The binder covered a largely helical surface of acyl carrier protein, where hydrophobic side chains lay beside a cluster of aspartates and glutamates. All structures and binding outcomes described here were predicted by computation, and none was measured.

Target sequence: MNNTLESATDTLDRVNEIVLEQVPDLAVRIGPADRFSQDLGIDSLTFVDILVKVEKNFDIEIDDDELASVQTVQDILDLIARKQ

Starting nanobody, numbered sequentially rather than by an antibody scheme: QVQLQESGGGLVQPGGSLRLSCAASGSDIRIFRMGWYRQVPGKERELVATINYRGKTDFADSARGRFTISRGNAKNTVYLQMNNLKPEDTAVYYCWSRAVWPAPYETWGQGTQVTVSS

Co-folded model of the target and the binder:
Amino acid sequence: MNNTLESATDTLDRVNEIVLEQVPDLAVRIGPADRFSQDLGIDSLTFVDILVKVEKNFDIEIDDDELASVQTVQDILDLIARKQ
Amino acid sequence: QVQLQESGGGLVQPGGSLRLSCAASGSDIRIFRMGWYRQVPGKERELVATINYRGKTDFADSARGRFTISRGNAKNTVYLQMNNLKPEDTAVYYCWSRAVWPAPYETWGQGTQVTVSS
């Protein structure tokens, strides 16, 4: 597919906005290497809420067998890229 | 850690129906893939049905078309509706859950007996 919907920087910004909507008290800058659980302190329920918003925002479907591989913000970006 | 408690098993005649319930405590089931397995003595546990966090269902061939699985997130409970039961459906039915994030783990219920007999 020769689709240039958006740059990797735009995708990162959109994902970070979703994360900050769910965790508004997050004081640190969110980078691609940040781990959702270990670095950002996001629990499983909040993570599922973030995934649902990512699915809706990017019009994709994430299978639960793919969730174990999603540890960092970059992992979400890579997953989005694969499914668009 | 989630804890699972099954109910609804019993004795039923062929062609009958049963509804199994799996009440979860200790965690919200929205974060889990949930399901039912069954086991006949002397055999391995076999999958019956699963439902994921988005509500997508999957069934073993033996259950497809006769059983349905659903979740009542407000009651933190998963249901297995079993219709047109056959003697070969006789087994202990186990509720099962699997979290995959941030690290995978599984939890099993204690089991409930389903007996399909004349």

In the binder's CDR1, Arg30 and Ile31 lay against target Leu45, while Arg30 and Arg33 formed salt bridges with target Asp49 and Asp64, respectively. In CDR2, Tyr53 spanned hydrophobic and acidic residues, and Arg54 paired with target Glu55, Glu61 and Asp63. In CDR3, Val100 met target Leu67, and Trp101 sat against target Phe36 and Phe47. Each step mutated the best design so far, the incumbent, and was compared with it.

## Step 1: binder positions 56 and 102

Mutating lysine 56 to threonine and proline 102 to isoleucine was predicted to be harmless but of no benefit. Position 56 had no stable target contact before or after. Ile102 only grazed target Ser37, and the backbone hydrogen bond from Pro102 to target Gln71 disappeared, which suggested that it was dispensable. The starting design remained the incumbent.

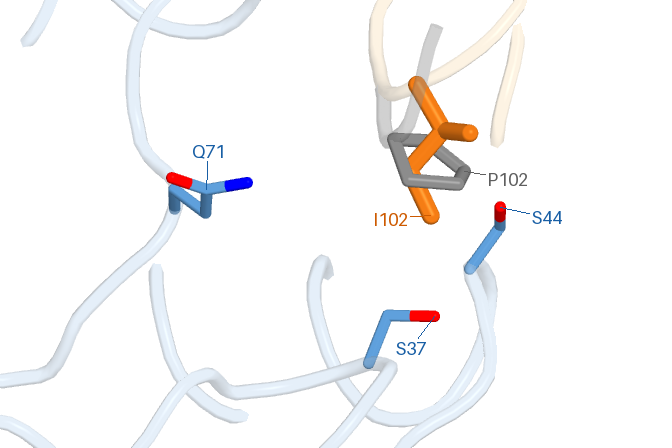
Proline 102 (gray) to isoleucine (orange), with target Ser37, Ser44 and Gln71 (blue). These views use one predicted model apiece and draw its polar contacts as dashes; the description keeps to bonds found in a majority of the models.

## Step 2: binder positions 53 and 54

With tyrosine 53 to leucine and arginine 54 to leucine, expected affinity was about unchanged, and neither mutation was kept. Leu53 still touched target Val48 and Leu67 but lacked the tyrosine's hydrogen bonds. Leu54 traded salt bridges for packing that included target Leu51, Val52 and Ile62. The new hydrophobic contact may have offset the polar losses.

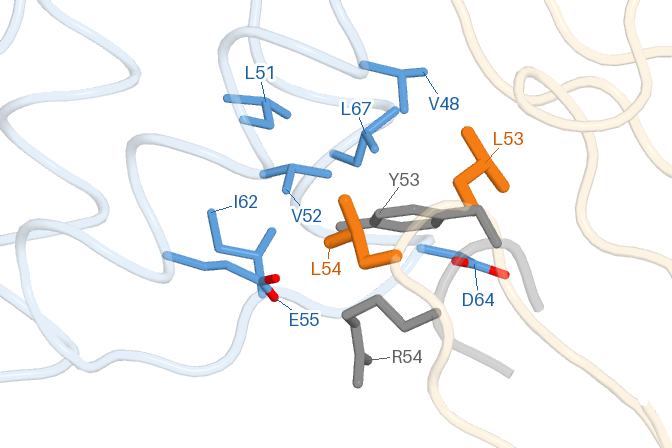
Tyrosine 53 and arginine 54 to leucine, with target Val48, Leu51, Glu55 and Leu67.

## Step 3: binder positions 32 and 105

Phenylalanine 32 to tyrosine and tyrosine 105 to isoleucine were together expected to enhance affinity greatly, and both were carried forward. Neither position held a steady target contact before or after, and hydrogen bonds to target Ile62 (from binder Arg54) and Gln71 were lost. The contacts therefore did not explain the gain. An effect on loop shape was possible, but neither mutation could be credited alone.

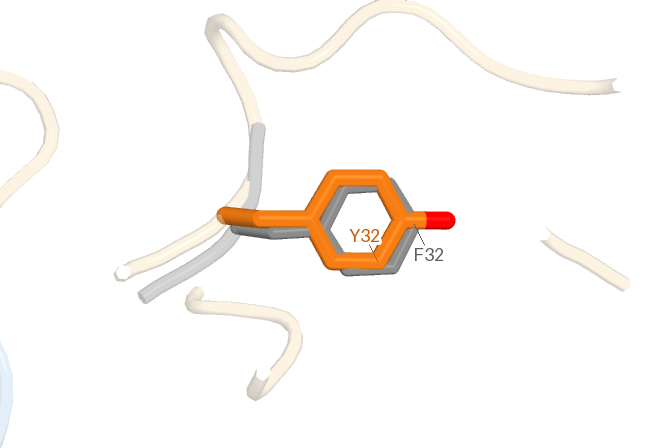
Phenylalanine 32 to tyrosine, with no target residue near enough to draw.

## Step 4: binder position 53

Tyrosine 53 to lysine was predicted to be very harmful and was rejected. The lysine formed a salt bridge with target Glu55 and kept a hydrogen bond to the backbone of target Ile62, but lost the ring's packing against target Val52, Asp64 and Leu67. A complementary charge apparently could not replace that packing.

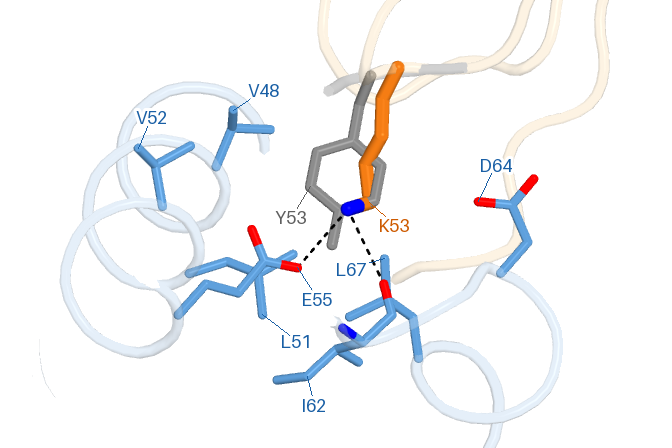
Tyrosine 53 to lysine, with target Val52, Glu55, Ile62 and Leu67.

## Step 5: binder positions 31 and 98

Changing isoleucine 31 to valine and arginine 98 to leucine was expected to hurt, so the incumbent stood. Like the isoleucine, Val31 touched target Ser44, Leu45 and Val48, whereas Leu98 gave up a salt bridge to target Asp65. That lost pairing was a plausible cause, although the smaller valine may also have contributed.

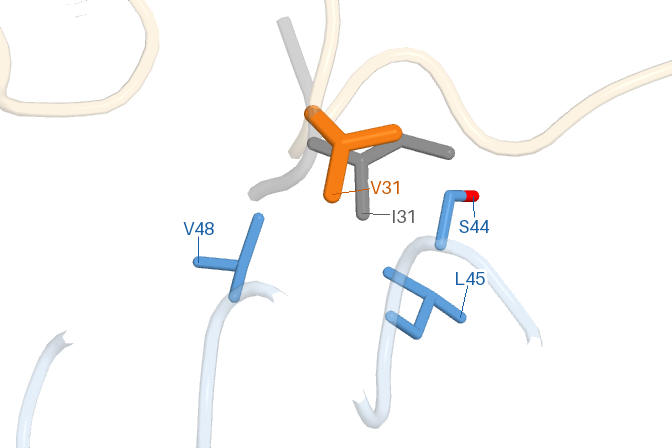
Isoleucine 31 to valine, with target Ser44, Leu45 and Val48.

## Step 6: binder position 99

Alanine 99 to arginine made the design more likely to bind, by the model, and it became the incumbent. Neither side chain engaged the target consistently. Elsewhere, binder Lys56 gained a salt bridge to target Glu61, and binder Tyr53 settled against target Glu55. The benefit may have been indirect, or may have reflected added positive charge near an acidic protein.

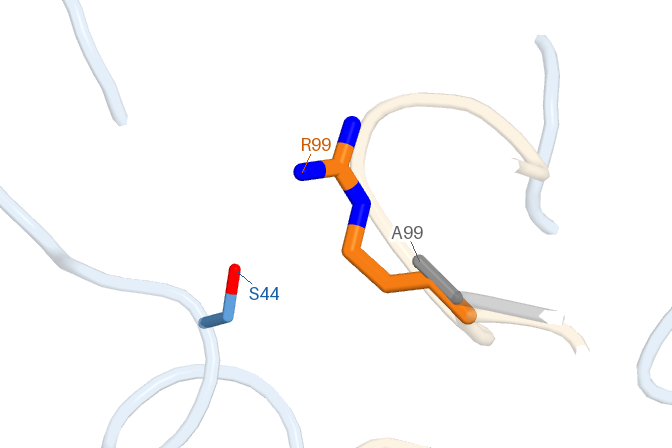
Alanine 99 to arginine, with target Ser44.

## Step 7: binder positions 53 and 102

Tyrosine 53 to glutamine, combined with proline 102 to alanine, was expected to reduce affinity sharply, and the pair was dropped. The incumbent's Tyr53 contacted target Val48, Leu51, Val52, Glu55, Asp64 and Leu67, while Gln53 merely brushed Asp64 and Leu67. Position 102 was peripheral in both designs, making the missing ring the likelier cause.

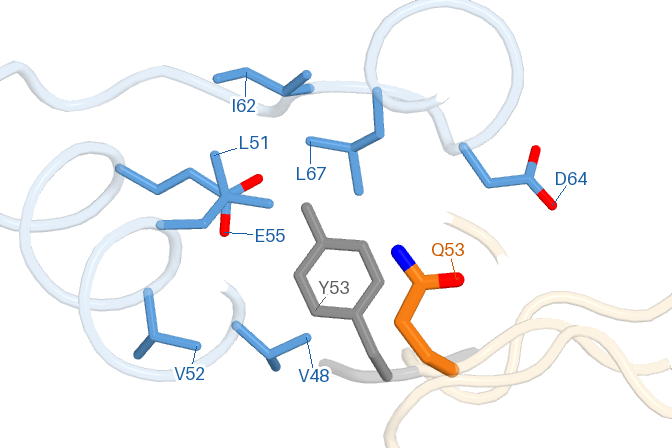
Tyrosine 53 to glutamine, with target Val48, Leu51, Asp64 and Leu67.

## Step 8: binder positions 28 and 101

After aspartate 28 to asparagine and tryptophan 101 to serine, the design was far less likely to bind, by the model, and was discarded. It could not be placed reliably on the target. Binder Asp28 had only skimmed target Leu45, but Trp101 had nestled against target Phe36, Ser37, Ser44 and Phe47 and hydrogen-bonded to the backbone of target Val70. A small serine probably left that site unfilled.

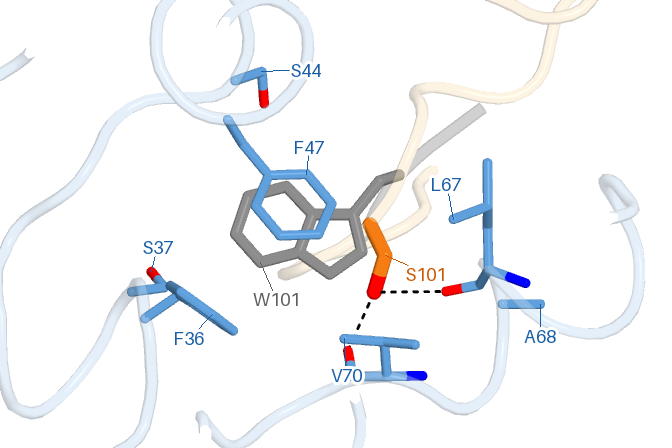
Tryptophan 101 to serine, with target Phe36, Ser44, Phe47 and Val70.

## Step 9: binder positions 52 and 98

Asparagine 52 to phenylalanine with arginine 98 to histidine was expected to hurt badly and was not retained. Phe52 made fuller contact with target Asp64, but His98 lost the arginine's salt bridges to target Asp64 and Asp65. Binder Tyr53 also lost part of its hold. Setting a nonpolar ring beside a carboxylate while removing a charged partner was plausibly costly.

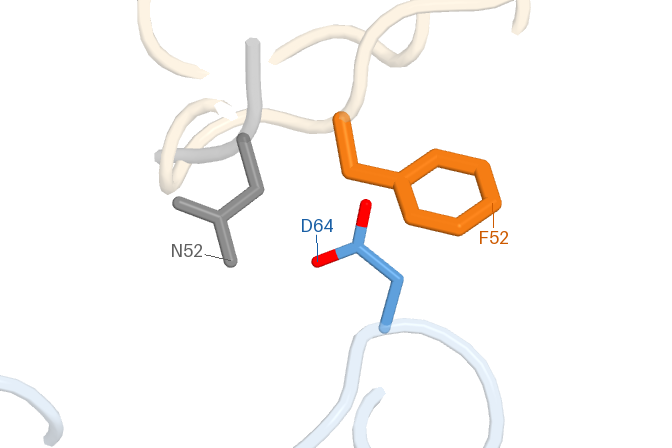
Asparagine 52 to phenylalanine, with target Asp64.

## Step 10: binder position 30

Arginine 30 to proline was predicted to be strongly harmful, leaving the incumbent in place. Contact at this position moved from target Leu45 to Ser44 and Val48, and binder Ile31 lost its packing on that same patch. Proline restricts the backbone, so it may have reshaped CDR1 and displaced its neighbor.

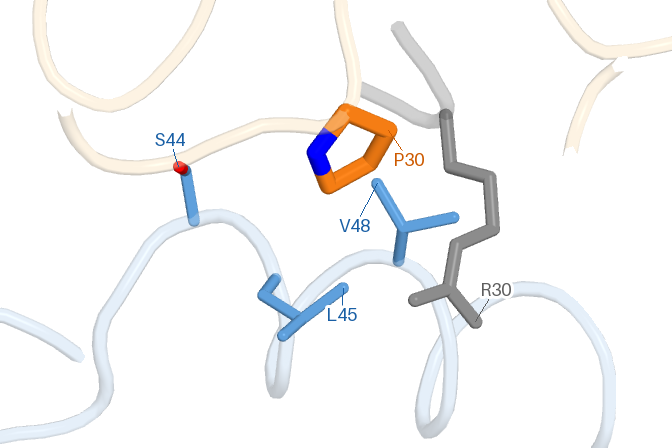
Arginine 30 to proline, with target Ser44, Leu45 and Val48.

## Step 11: binder positions 30 and 98

Mutating arginine 30 to glutamate and arginine 98 to lysine was expected to reduce affinity greatly, and neither was kept. Glu30 touched target Leu45 and Val48 but brought a negative charge close to target Asp49. Lys98, though still positive, did not maintain the salt bridges to target Asp64 and Asp65. Repulsion, lost pairing or both could have been responsible.

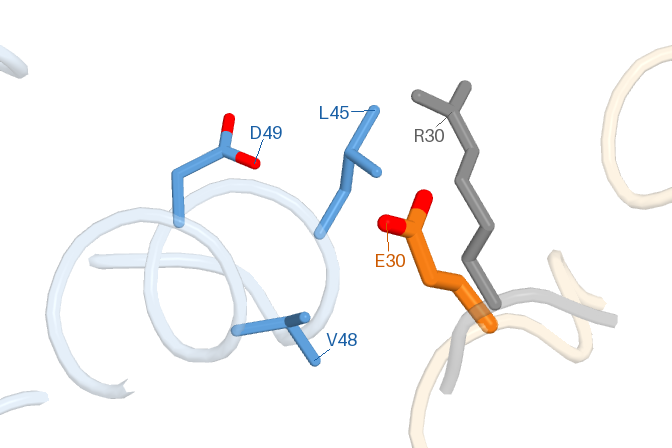
Arginine 30 to glutamate, with target Leu45, Val48 and Asp49.

## Step 12: binder positions 30 and 53

Arginine 30 to tyrosine and tyrosine 53 to aspartate made binding much less likely, by the model, and were set aside. Tyr30 lay against target Leu45 and Val48, from which binder Ile31 withdrew. Asp53 held no lasting contact, as might be expected of a short acid facing a hydrophobic and acidic surface.

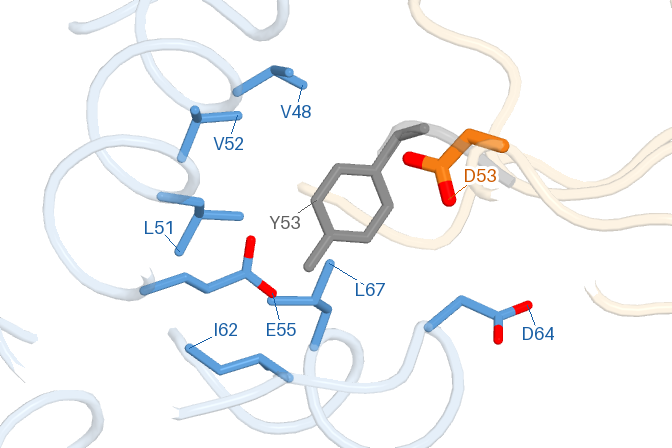
Tyrosine 53 to aspartate, with target Val48, Glu55, Asp64 and Leu67.

## Step 13: binder position 53

On its own, tyrosine 53 to leucine was predicted to be very harmful and was rejected. Leu53 made only glancing contact with target Val48, Asp64 and Leu67, and had no hydroxyl for hydrogen bonding. The same mutation had been tolerated in step 2, perhaps because binder Leu54 supplied replacement packing, although the incumbent also differed then.

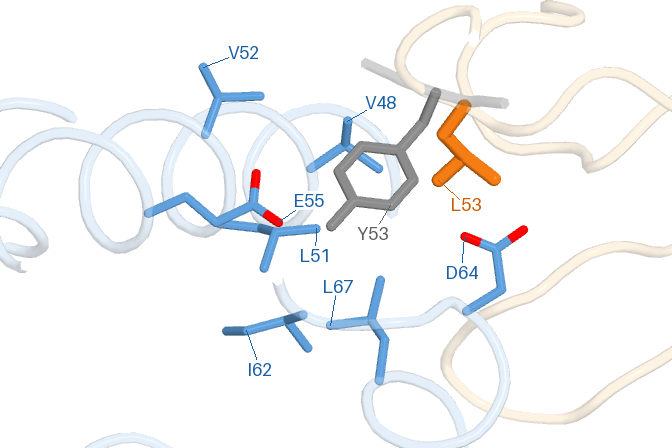
Tyrosine 53 to leucine, with target Val48, Glu55, Asp64 and Leu67.

## Step 14: binder positions 100 and 104

Valine 100 to arginine with proline 104 to leucine was expected to hurt severely, so the incumbent stayed. Arg100 exchanged contact with target Leu67 for a salt bridge to target Asp65, and Leu104 lost the proline's contact with target Ala68. Binder Tyr53 also left target Val48, Leu51 and Val52. The new charge pairing apparently did not repay the lost hydrophobic contact.

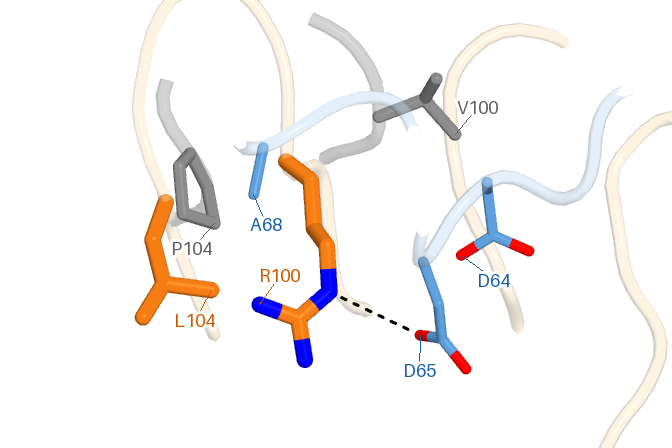
Valine 100 to arginine and proline 104 to leucine, with the old binder overlaid on the new pose beside target Asp64, Asp65 and Ala68.

## Step 15: binder positions 30 and 31

Arginine 30 to lysine and isoleucine 31 to methionine were expected to reduce affinity steeply and were dropped. Lys30 paired with target Asp49, and Met31 moved from target Ser44 and Leu45 toward Phe47, Leu51 and Leu67. Binder Tyr53 meanwhile lost target Val48 and Leu51, suggesting that the longer methionine competed for its surface.

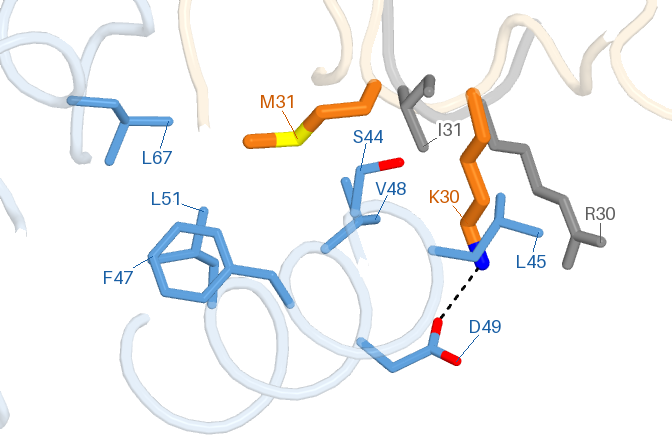
Arginine 30 to lysine and isoleucine 31 to methionine, with target Leu45, Phe47, Val48, Asp49 and Leu51.

## Step 16: binder position 101

Tryptophan 101 to leucine left the design far less likely to bind, by the model, and was not adopted. No dependable bound arrangement emerged, so new contacts could not be assigned. Hydrophobicity alone seemed insufficient, since leucine lacks both the broad ring that met target Phe36 and Phe47 and a side-chain donor for the backbone of target Val70.

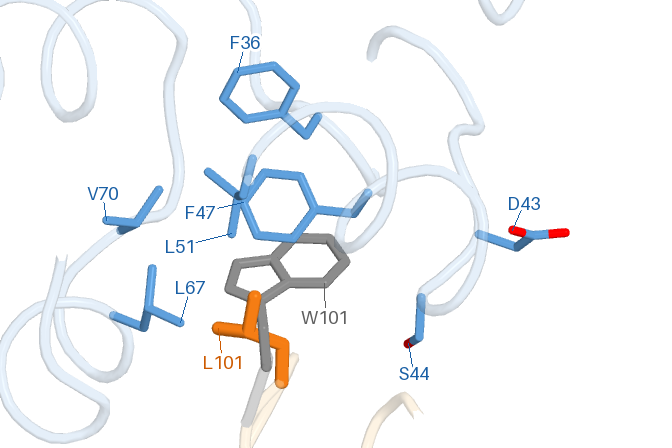
Tryptophan 101 to leucine, with target Phe36, Phe47 and Val70.

## Final design and target preferences

The best design carried phenylalanine 32 to tyrosine, tyrosine 105 to isoleucine and alanine 99 to arginine. It was predicted to bind far better than the starting nanobody, with moderate confidence in its interface.

Final sequence: QVQLQESGGGLVQPGGSLRLSCAASGSDIRIYRMGWYRQVPGKERELVATINYRGKTDFADSARGRFTISRGNAKNTVYLQMNNLKPEDTAVYYCWSRRVWPAPIETWGQGTQVTVSS

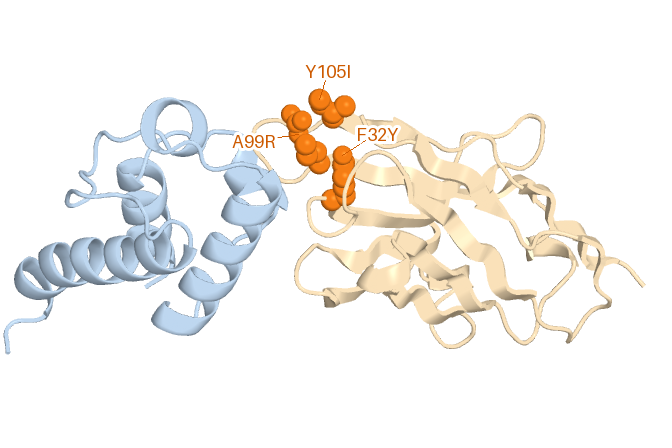
The final complex, with the target pale blue, the binder pale orange and the mutated side chains as orange spheres.

The predictions favored a binder built around Trp101, against target Phe36 and Phe47, and Tyr53, whose ring covered hydrophobic surface while it hydrogen-bonded to target Glu55 and the Ile62 backbone. Single mutations supported both choices. Less direct evidence favored branched hydrophobic residues at binder positions 31 and 100, and arginine at 30 and 98. Binder Arg33, Arg54, Lys56 and Arg98 paired with the target's acidic cluster, although Arg54 was replaceable in one combination.

The predictions disfavored replacing either aromatic anchor, putting proline or probably an acid at binder position 30, and gaining a salt bridge at the expense of packing. They favored leaving the contacting side chains intact and adjusting nearby loop positions that had no steady contact of their own.